A lone tryptophan sits among tyrosines, phenylalanines and methionines at the site addressed here, on a DUF4913 domain-containing protein from Trueperella. The binder is a 70-residue minibinder that meets this site with two helices. All complexes are modeled, and the binding outcomes drawn from them are predictions rather than measurements.

Target sequence: MTQPTPESEEAPQQPELFYANVYDWVEEYLVYFYKRPVVPSRVVWCPQWWKHIEAVVRLEALWRAWEAMRKQDPMTGLAKWMIELCDPTMDRLLDPDGTFKGCTDKHHKARPAGDLHLPFDRAPESAREDSLL

Starting binder sequence: GEEELEEWELEAFRDRLADNIAETSDALEDMREGGDDDEEEIRRLERFLGILMMFYFMAEEELRRRRRRQ

Computed backbone of the complex, before any changes:
Amino acid sequence: MTQPTPESEEAPQQPELFYANVYDWVEEYLVYFYKRPVVPSRVVWCPQWWKHIEAVVRLEALWRAWEAMRKQDPMTGLAKWMIELCDPTMDRLLDPDGTFKGCTDKHHKARPAGDLHLPFDRAPESAREDSLL
Amino acid sequence: GEEELEEWELEAFRDRLADNIAETSDALEDMREGGDDDEEEIRRLERFLGILMMFYFMAEEELRRRRRRQ
């Protein structure tokens, strides 16, 4: 049995996540921190937010930025995060025509099949070879 | 973005934390006095309150540091 793990000068002593995942972070931090009245014509939030892929991706990024910025700049990182990342992200998510459209503060409404993704045609090889710059 | 926050922006952030702390403290007091409470929700709010207080004191310490340099 090989002994010991070499002591590395790179061994971090403090970088731990406060939360194990984005789901814990939303449930224990975000929903209490970001108090905004839900008014159906202006602010829409889904209690089953994890059923919305866009919300999961956006909130994962927001949570990871929260973890990184609070560690990298303990005194002001969270203030920057709130102003530069949280507010714009939440404005986008809470938009009545955004990813939570059709949901209420009580239940999730599944999207119609025609709204599952943006439509696209495959780009031809000629377009893929042209660099705009 | 690597611009330093203005003092008024940091003050606004600290003040928002103070409001959240006060609201959370009041909610906990009401739940403890009411007796009909969700113990898991109390624990969640207590953890949240602890996090808010930590960040509040960090923001407050930075504001004090800036004022000492003036």

At the start, the binder's first helix places F13 against target L78, A79 and M82. Its second helix sets F48 among target Y29, Y32 and F33, and F55 against the tryptophan, W66. Each variant is made from, and compared with, the best design so far, called the template.

## Variant 1: position 65

R to M at position 65 in the binder is expected to leave affinity for the target intact. Neither side chain, near the end of the second helix, keeps a lasting contact with the target, which may explain why removing the charge matters little. The template is unchanged.

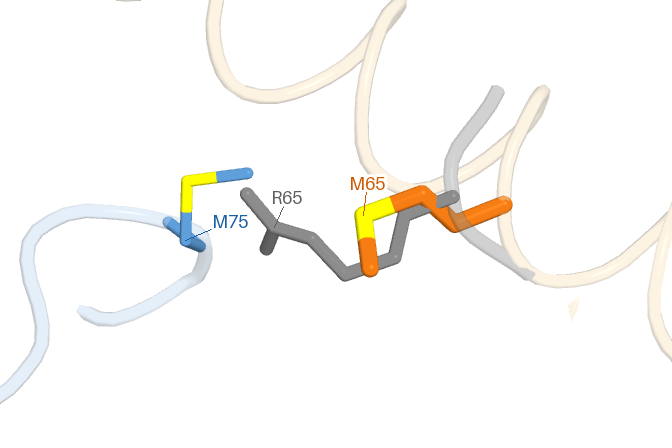
R to M at position 65 near target M75, with the old side chain in gray, the new one in orange and the target residue in blue. In every panel, a dashed line is a polar contact in that particular model; some don't hold up in repeat predictions, and the text doesn't count them.

## Variant 2: position 10

For the variant with L to I at position 10, predicted affinity relative to the template stays level. On the first helix, leucine rests against target T76, whereas isoleucine, which branches closer to the backbone, only grazes it. Looser packing here appears tolerable, and L10 stays.

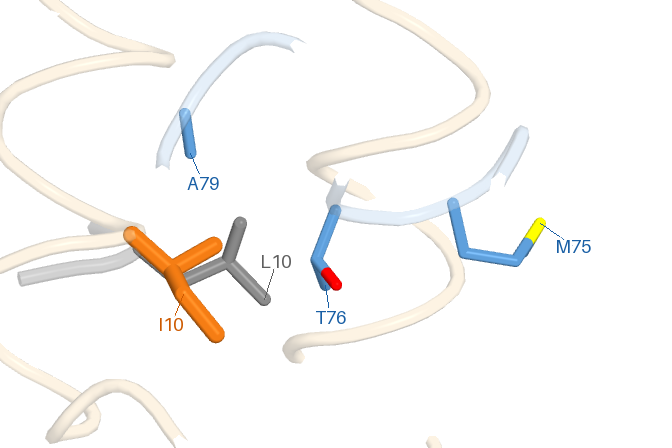
L to I at position 10, with target M75, T76 and A79.

## Variant 3: position 41

E to D at position 41 likely leaves modeled complex formation unaffected. The glutamate, on the second helix, hydrogen-bonds to target Y32, while the shorter aspartate holds no persistent contact. That bond therefore seems dispensable, though the template keeps E41.

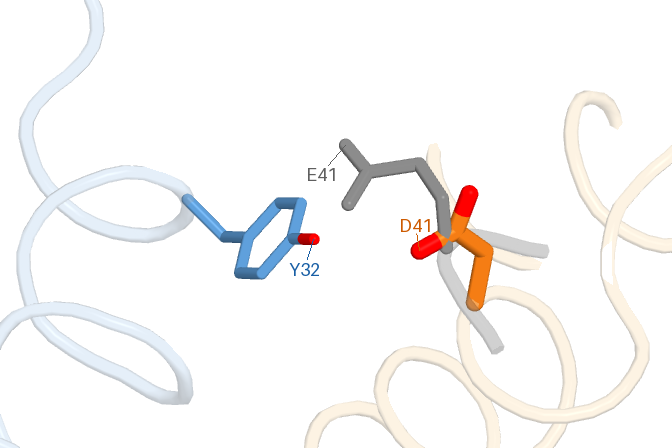
E to D at position 41, with target Y32.

## Variant 4: position 12

With A to E at position 12 in place, predicted binding is stronger than for the template. Alanine at this first-helix position has no lasting target contact, and glutamate just brushes target M82. So light a touch does not readily explain the gain. This variant becomes the template, carrying E12 forward.

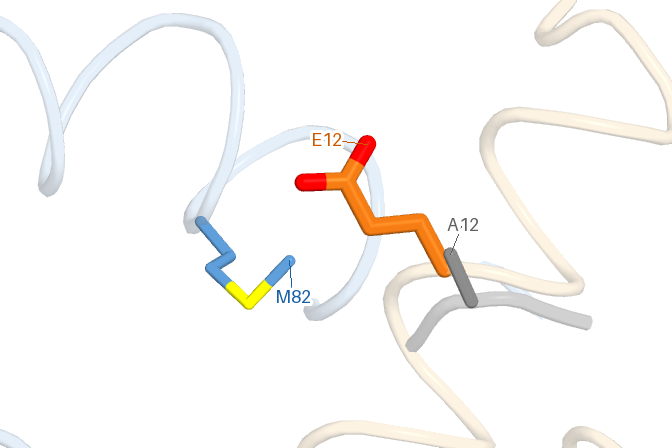
A to E at position 12, with target M82.

## Variant 5: position 20

N to A at position 20 in the binder is expected to lower affinity for the target sharply. The asparagine reaches from the first helix to hydrogen-bond with the backbone of target F33, which a methyl group cannot do. The variant cannot be placed reliably on the target, suggesting that this bond helps fix the helix in position. N20 is retained.

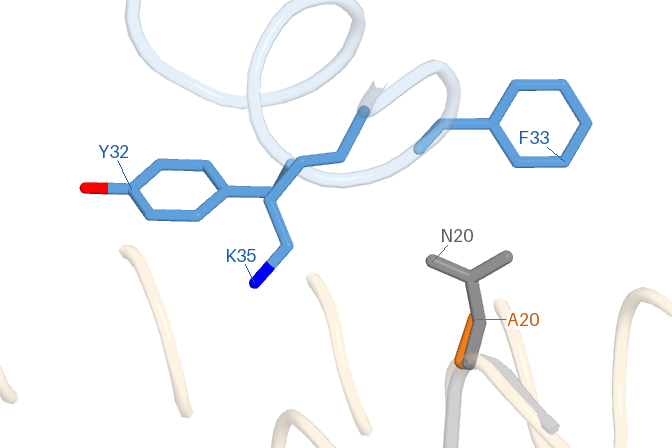
N to A at position 20, with target Y32, F33 and K35.

## Variant 6: position 13

For the variant with F to L at position 13, predicted affinity relative to the template falls. Leucine meets the same target residues as phenylalanine: L78, A79 and M82. Elsewhere, however, binder L5, L10 and E61 lose their packing against target A79, T76 and M75, respectively. In this sequence context, the smaller side chain may alter how the helices settle. The template keeps F13.

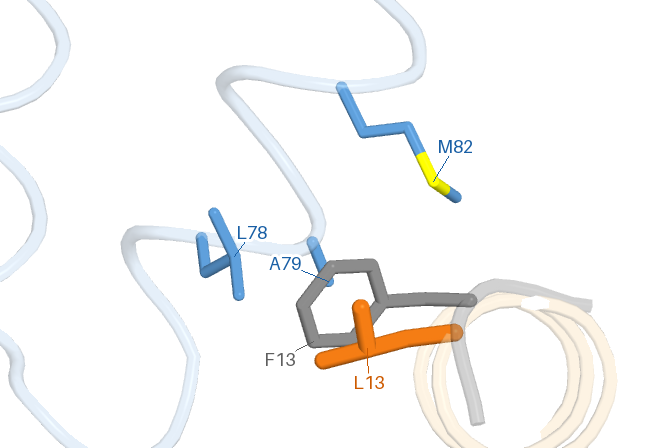
F to L at position 13, with target L78, A79 and M82.

## Variant 7: position 45

L to F at position 45 likely disfavors complex formation, according to the prediction. Leucine on the second helix lies against target Y32, and with phenylalanine no dependable binding arrangement emerges. The larger, rigid ring may fit poorly beside the tyrosine despite being hydrophobic. L45 stays.

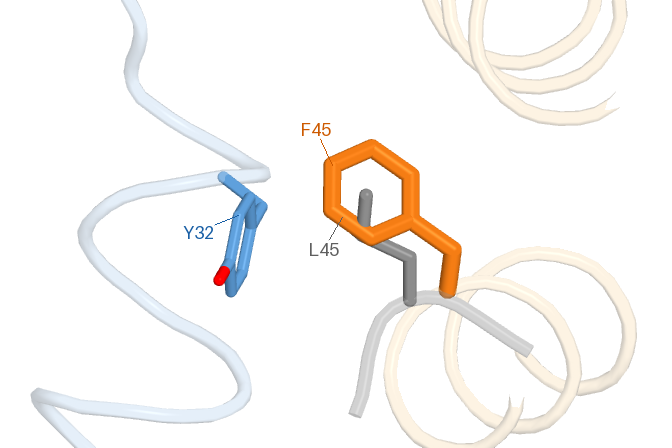
L to F at position 45, with target Y32.

## Variant 8: positions 9, 44 and 58

With E to R at position 9, R to Y at position 44 and M to A at position 58 in place, predicted binding is weaker than for the template. Binder positions 9 and 44 still touch target I83 and E28, respectively. Alanine at 58 keeps target M75 but loses the methionine's reach to P74, and binder E41 no longer lies against target Y32. Reduced packing or the loss of a positive charge beside E28 could contribute, but neither is isolated. None of the substitutions is kept.

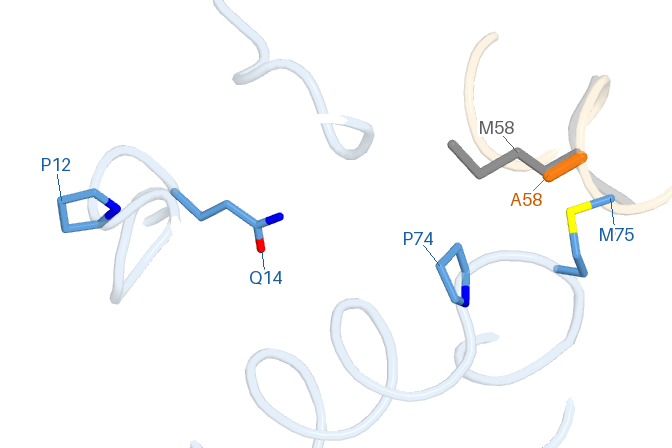
M to A at position 58, with target P74 and M75.

## Variant 9: position 12

E to W at position 12 in the binder is expected to lower affinity for the target. Tryptophan presses against target M82, which glutamate only skims. Meanwhile, binder E9 and L10 lose contact with target I83 and T76, and binder R16 loses its salt bridge to target D87. The bulky ring may gain its contact at its neighbors' expense. E12 remains.

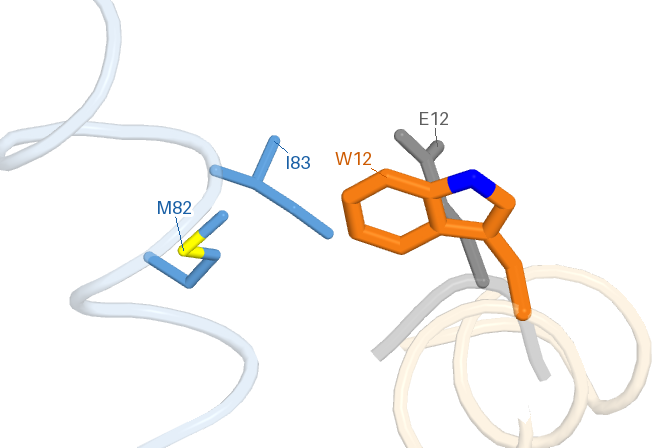
E to W at position 12, with target M82 and I83.

## Variant 10: positions 12, 52 and 61

For the variant with E to Y at position 12, L to Y at position 52 and E to L at position 61, predicted affinity relative to the template falls steeply. In the template, binder E12 and L52 lightly touch target M82 and F33, and binder E61 rests on target M75. The variant has no trustworthy placement. Crowding by the tyrosines is possible, but the cause cannot be assigned, and the template stands.

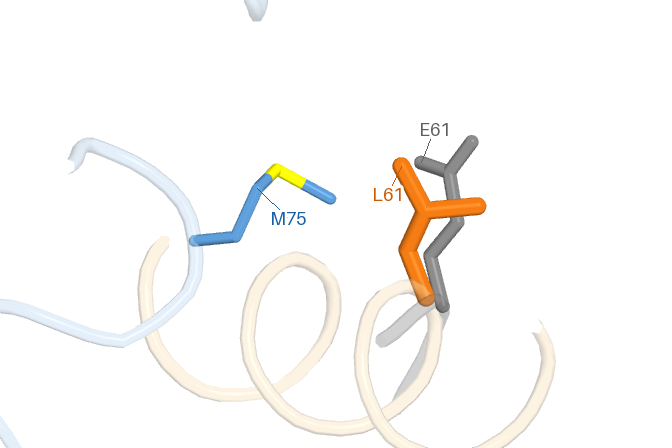
E to L at position 61, with target M75 and the variant superimposed on the template's pose.

## Variant 11: positions 3, 47 and 61

Combining E to A at position 3, R to M at position 47 and E to D at position 61 likely disfavors modeled complex formation. Binder R47 forms a salt bridge with target E28 and a hydrogen bond to the backbone of target F18, whereas methionine offers only packing against F18. The shorter D61 scarcely reaches target M75, and position 3 has no lasting contact in either form. Losing the arginine's polar interactions is a plausible cause, though it is not tested alone. The template is unchanged.

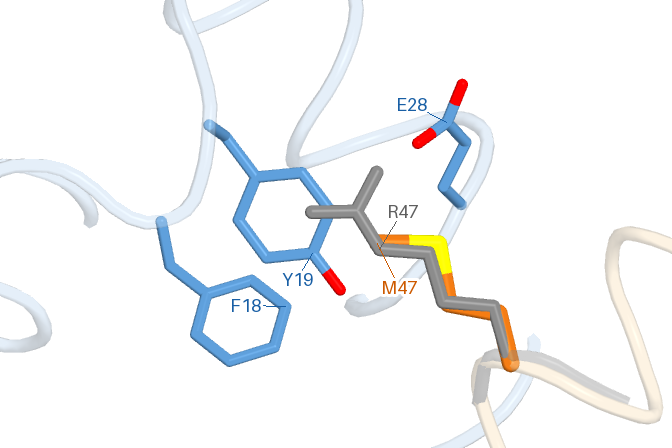
R to M at position 47, with target F18, Y19 and E28.

## Variant 12: position 23

With E to Q at position 23 in place, predicted binding is about the same as for the template. The first-helix glutamate pairs with target K35, while the neutral glutamine keeps no regular contact. This salt bridge seems to add little, perhaps because water competes for both charges. E23 stays.

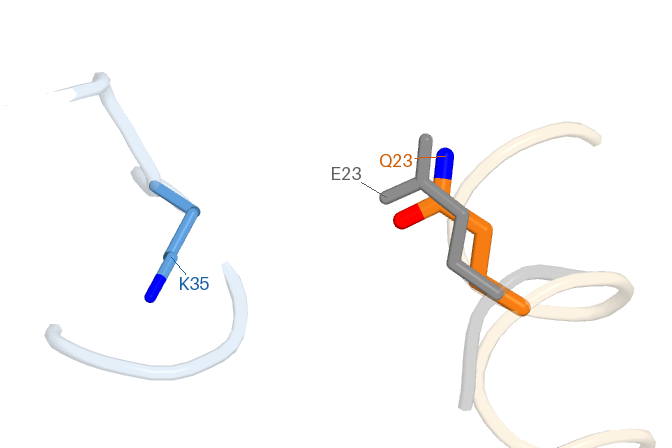
E to Q at position 23, with target K35.

## Variant 13: position 16

R to H at position 16 in the binder is expected to leave affinity for the target intact. Arginine lies against target M82 and forms a salt bridge with D87, but also approaches the target's like-charged R36. Histidine keeps M82 and exchanges the charged interactions for packing against target F33 and a hydrogen bond to its backbone. Gains and losses may cancel, and R16 is retained.

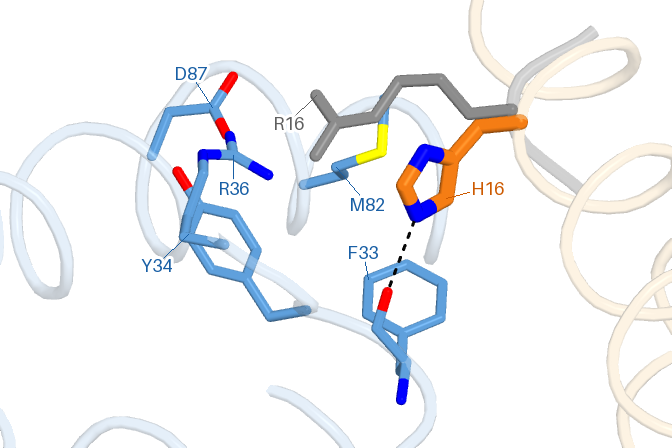
R to H at position 16, with target F33, R36, M82 and D87.

## Variant 14: position 62

For the variant with E to W at position 62, predicted affinity relative to the template falls. The glutamate, late in the second helix, sits against T76 in a target loop. With tryptophan, the binder's placement is uncertain, so a poor fit of the large ring against this loop is only an inference. E62 remains.

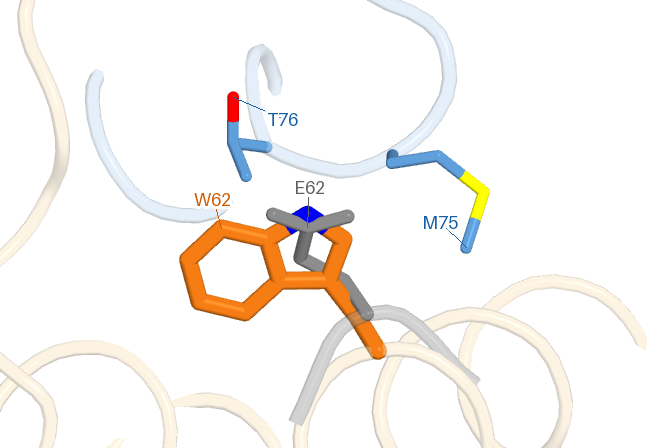
E to W at position 62, with target M75 and T76.

## Variant 15: positions 5, 51 and 58

Combining L to W at position 5, I to V at position 51 and M to F at position 58 likely disfavors complex formation, by a large predicted margin. In the template, binder L5 contacts target A79 and K80, I51 contacts target F18 and Y29, and M58 contacts target P74 and M75. The variant yields no reliable complex. Added aromatic bulk, a shorter side chain at 51, or both could be responsible. None is carried forward.

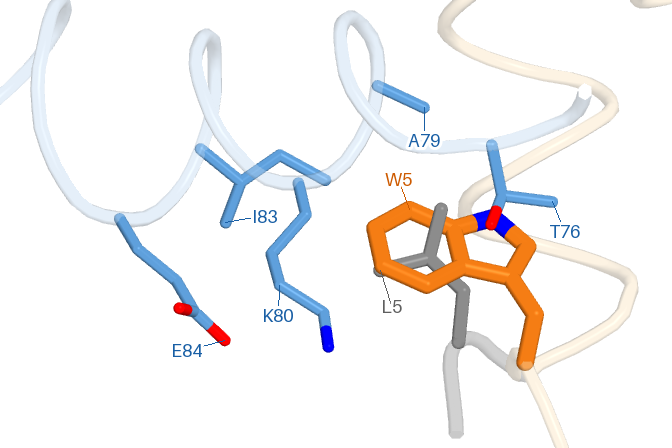
L to W at position 5, with target A79, K80 and neighboring residues.

## Variant 16: positions 9, 13 and 42

With E to M at position 9, F to L at position 13 and I to R at position 42 in place, predicted binding is much stronger than for the template. Where binder E9 touches only target I83, methionine spans K80, I83 and E84. Binder L13 preserves the contacts with target L78, A79 and M82, and position 42 has no persistent contact before or after. Binder E6 gains packing against target T76 and K80 and a salt bridge to K80, while binder L5 releases target A79 and K80, and M58 releases target M75.

A flexible, uncharged side chain may suit the surface around target I83 and E84 better than glutamate does. Because F to L at position 13 alone is predicted to weaken binding, its partners evidently matter, although their shares cannot be separated. All three substitutions enter the template.

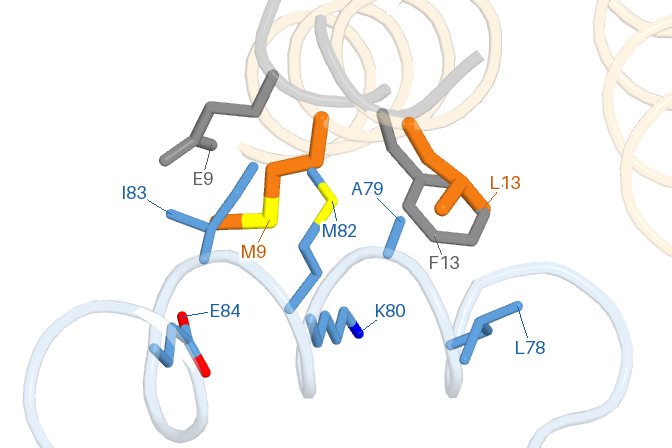
F to L at position 13 and E to M at position 9, with target L78, A79, K80, M82, I83 and E84.

## Variant 17: position 52

L to M at position 52 in the binder is expected to raise affinity for the target. Leucine on the second helix makes only glancing contact with target F33, whereas methionine settles against both Y29 and F33. Its longer, unbranched chain probably reaches these rings more easily, and sulfur often interacts well with aromatic groups. M52 joins the template.

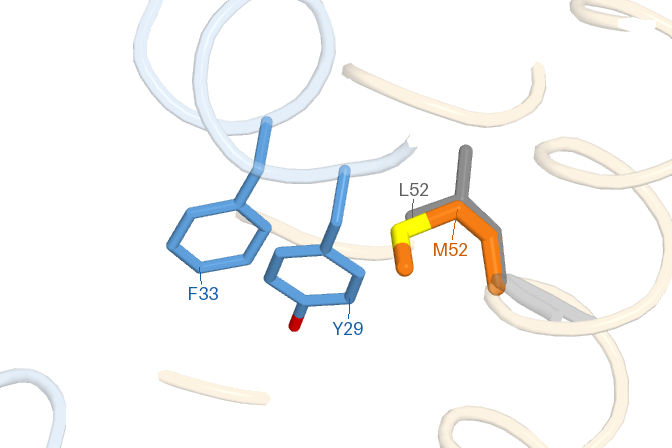
L to M at position 52, with target Y29 and F33.

## Variant 18: positions 41, 55 and 59

For the variant with E to K at position 41, F to D at position 55 and A to V at position 59, predicted affinity relative to the template falls. Binder F55 nestles among target Y29, W66, R70 and L78. Aspartate keeps L78 and forms a salt bridge with R70, but gives up the aromatic partners. Lysine at 41 loses the glutamate's hold on target Y32, and position 59 remains without a lasting contact.

Binder R44 also loses its salt bridge to target E28 and its contact with Y32, and binder M52 parts from target Y29. Placing a charge in a largely hydrophobic pocket is a plausible cause, but is not isolated. The template stands.

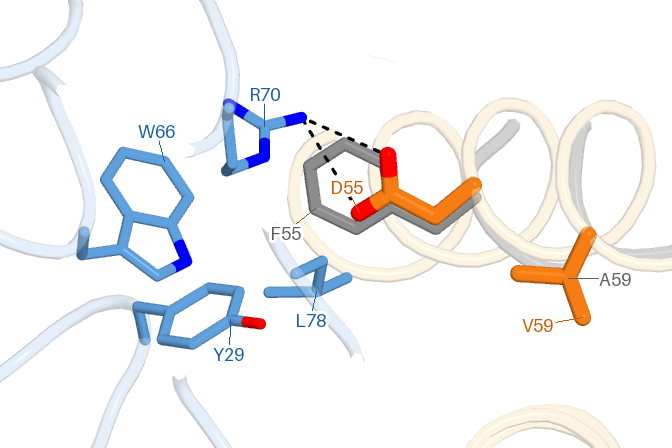
F to D at position 55 and A to V at position 59, with target Y29, W66, R70 and L78.

## Final design and target preferences

The best design is variant 17, predicted to bind much more strongly than the starting binder. It carries E to M at position 9, A to E at position 12, F to L at position 13, I to R at position 42 and L to M at position 52.

Final binder sequence: GEEELEEWMLEELRDRLADNIAETSDALEDMREGGDDDEEERRRLERFLGIMMMFYFMAEEELRRRRRRQ

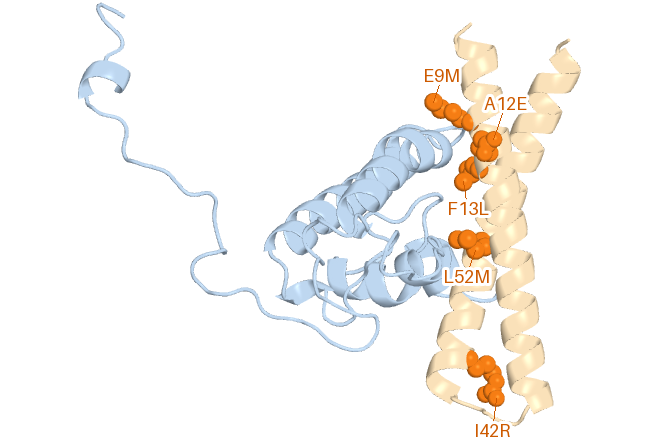
The final complex, with the target in pale blue, the binder in pale orange and side chains that differ from the start as orange spheres.

The predictions favor a binder that covers the target's aromatic residues with well-fitted hydrophobic side chains. On the second helix, these are L45, F48, I51, a flexible M52 and F55, which together meet target F18, Y29, Y32, F33 and W66. On the first helix, M9 and L13 cover the target helix from L78 to E84, although L13 is favored only in the combination with M9 and R42. Glutamate is preferred to alanine or tryptophan at position 12.

Among polar contacts, the predictions most clearly favor binder N20 and its hydrogen bond to the target backbone. Arginines at binder positions 44 and 47 complement target E28, with support only from combined substitutions. Binder positions 10, 16, 23, 41 and 65 tolerate the replacements tried. The changes to avoid are removing the amide at 20 and introducing large rings at 12, 45 or 62, along with, less certainly, rings at 5, 52 or 58 and a charge at 55.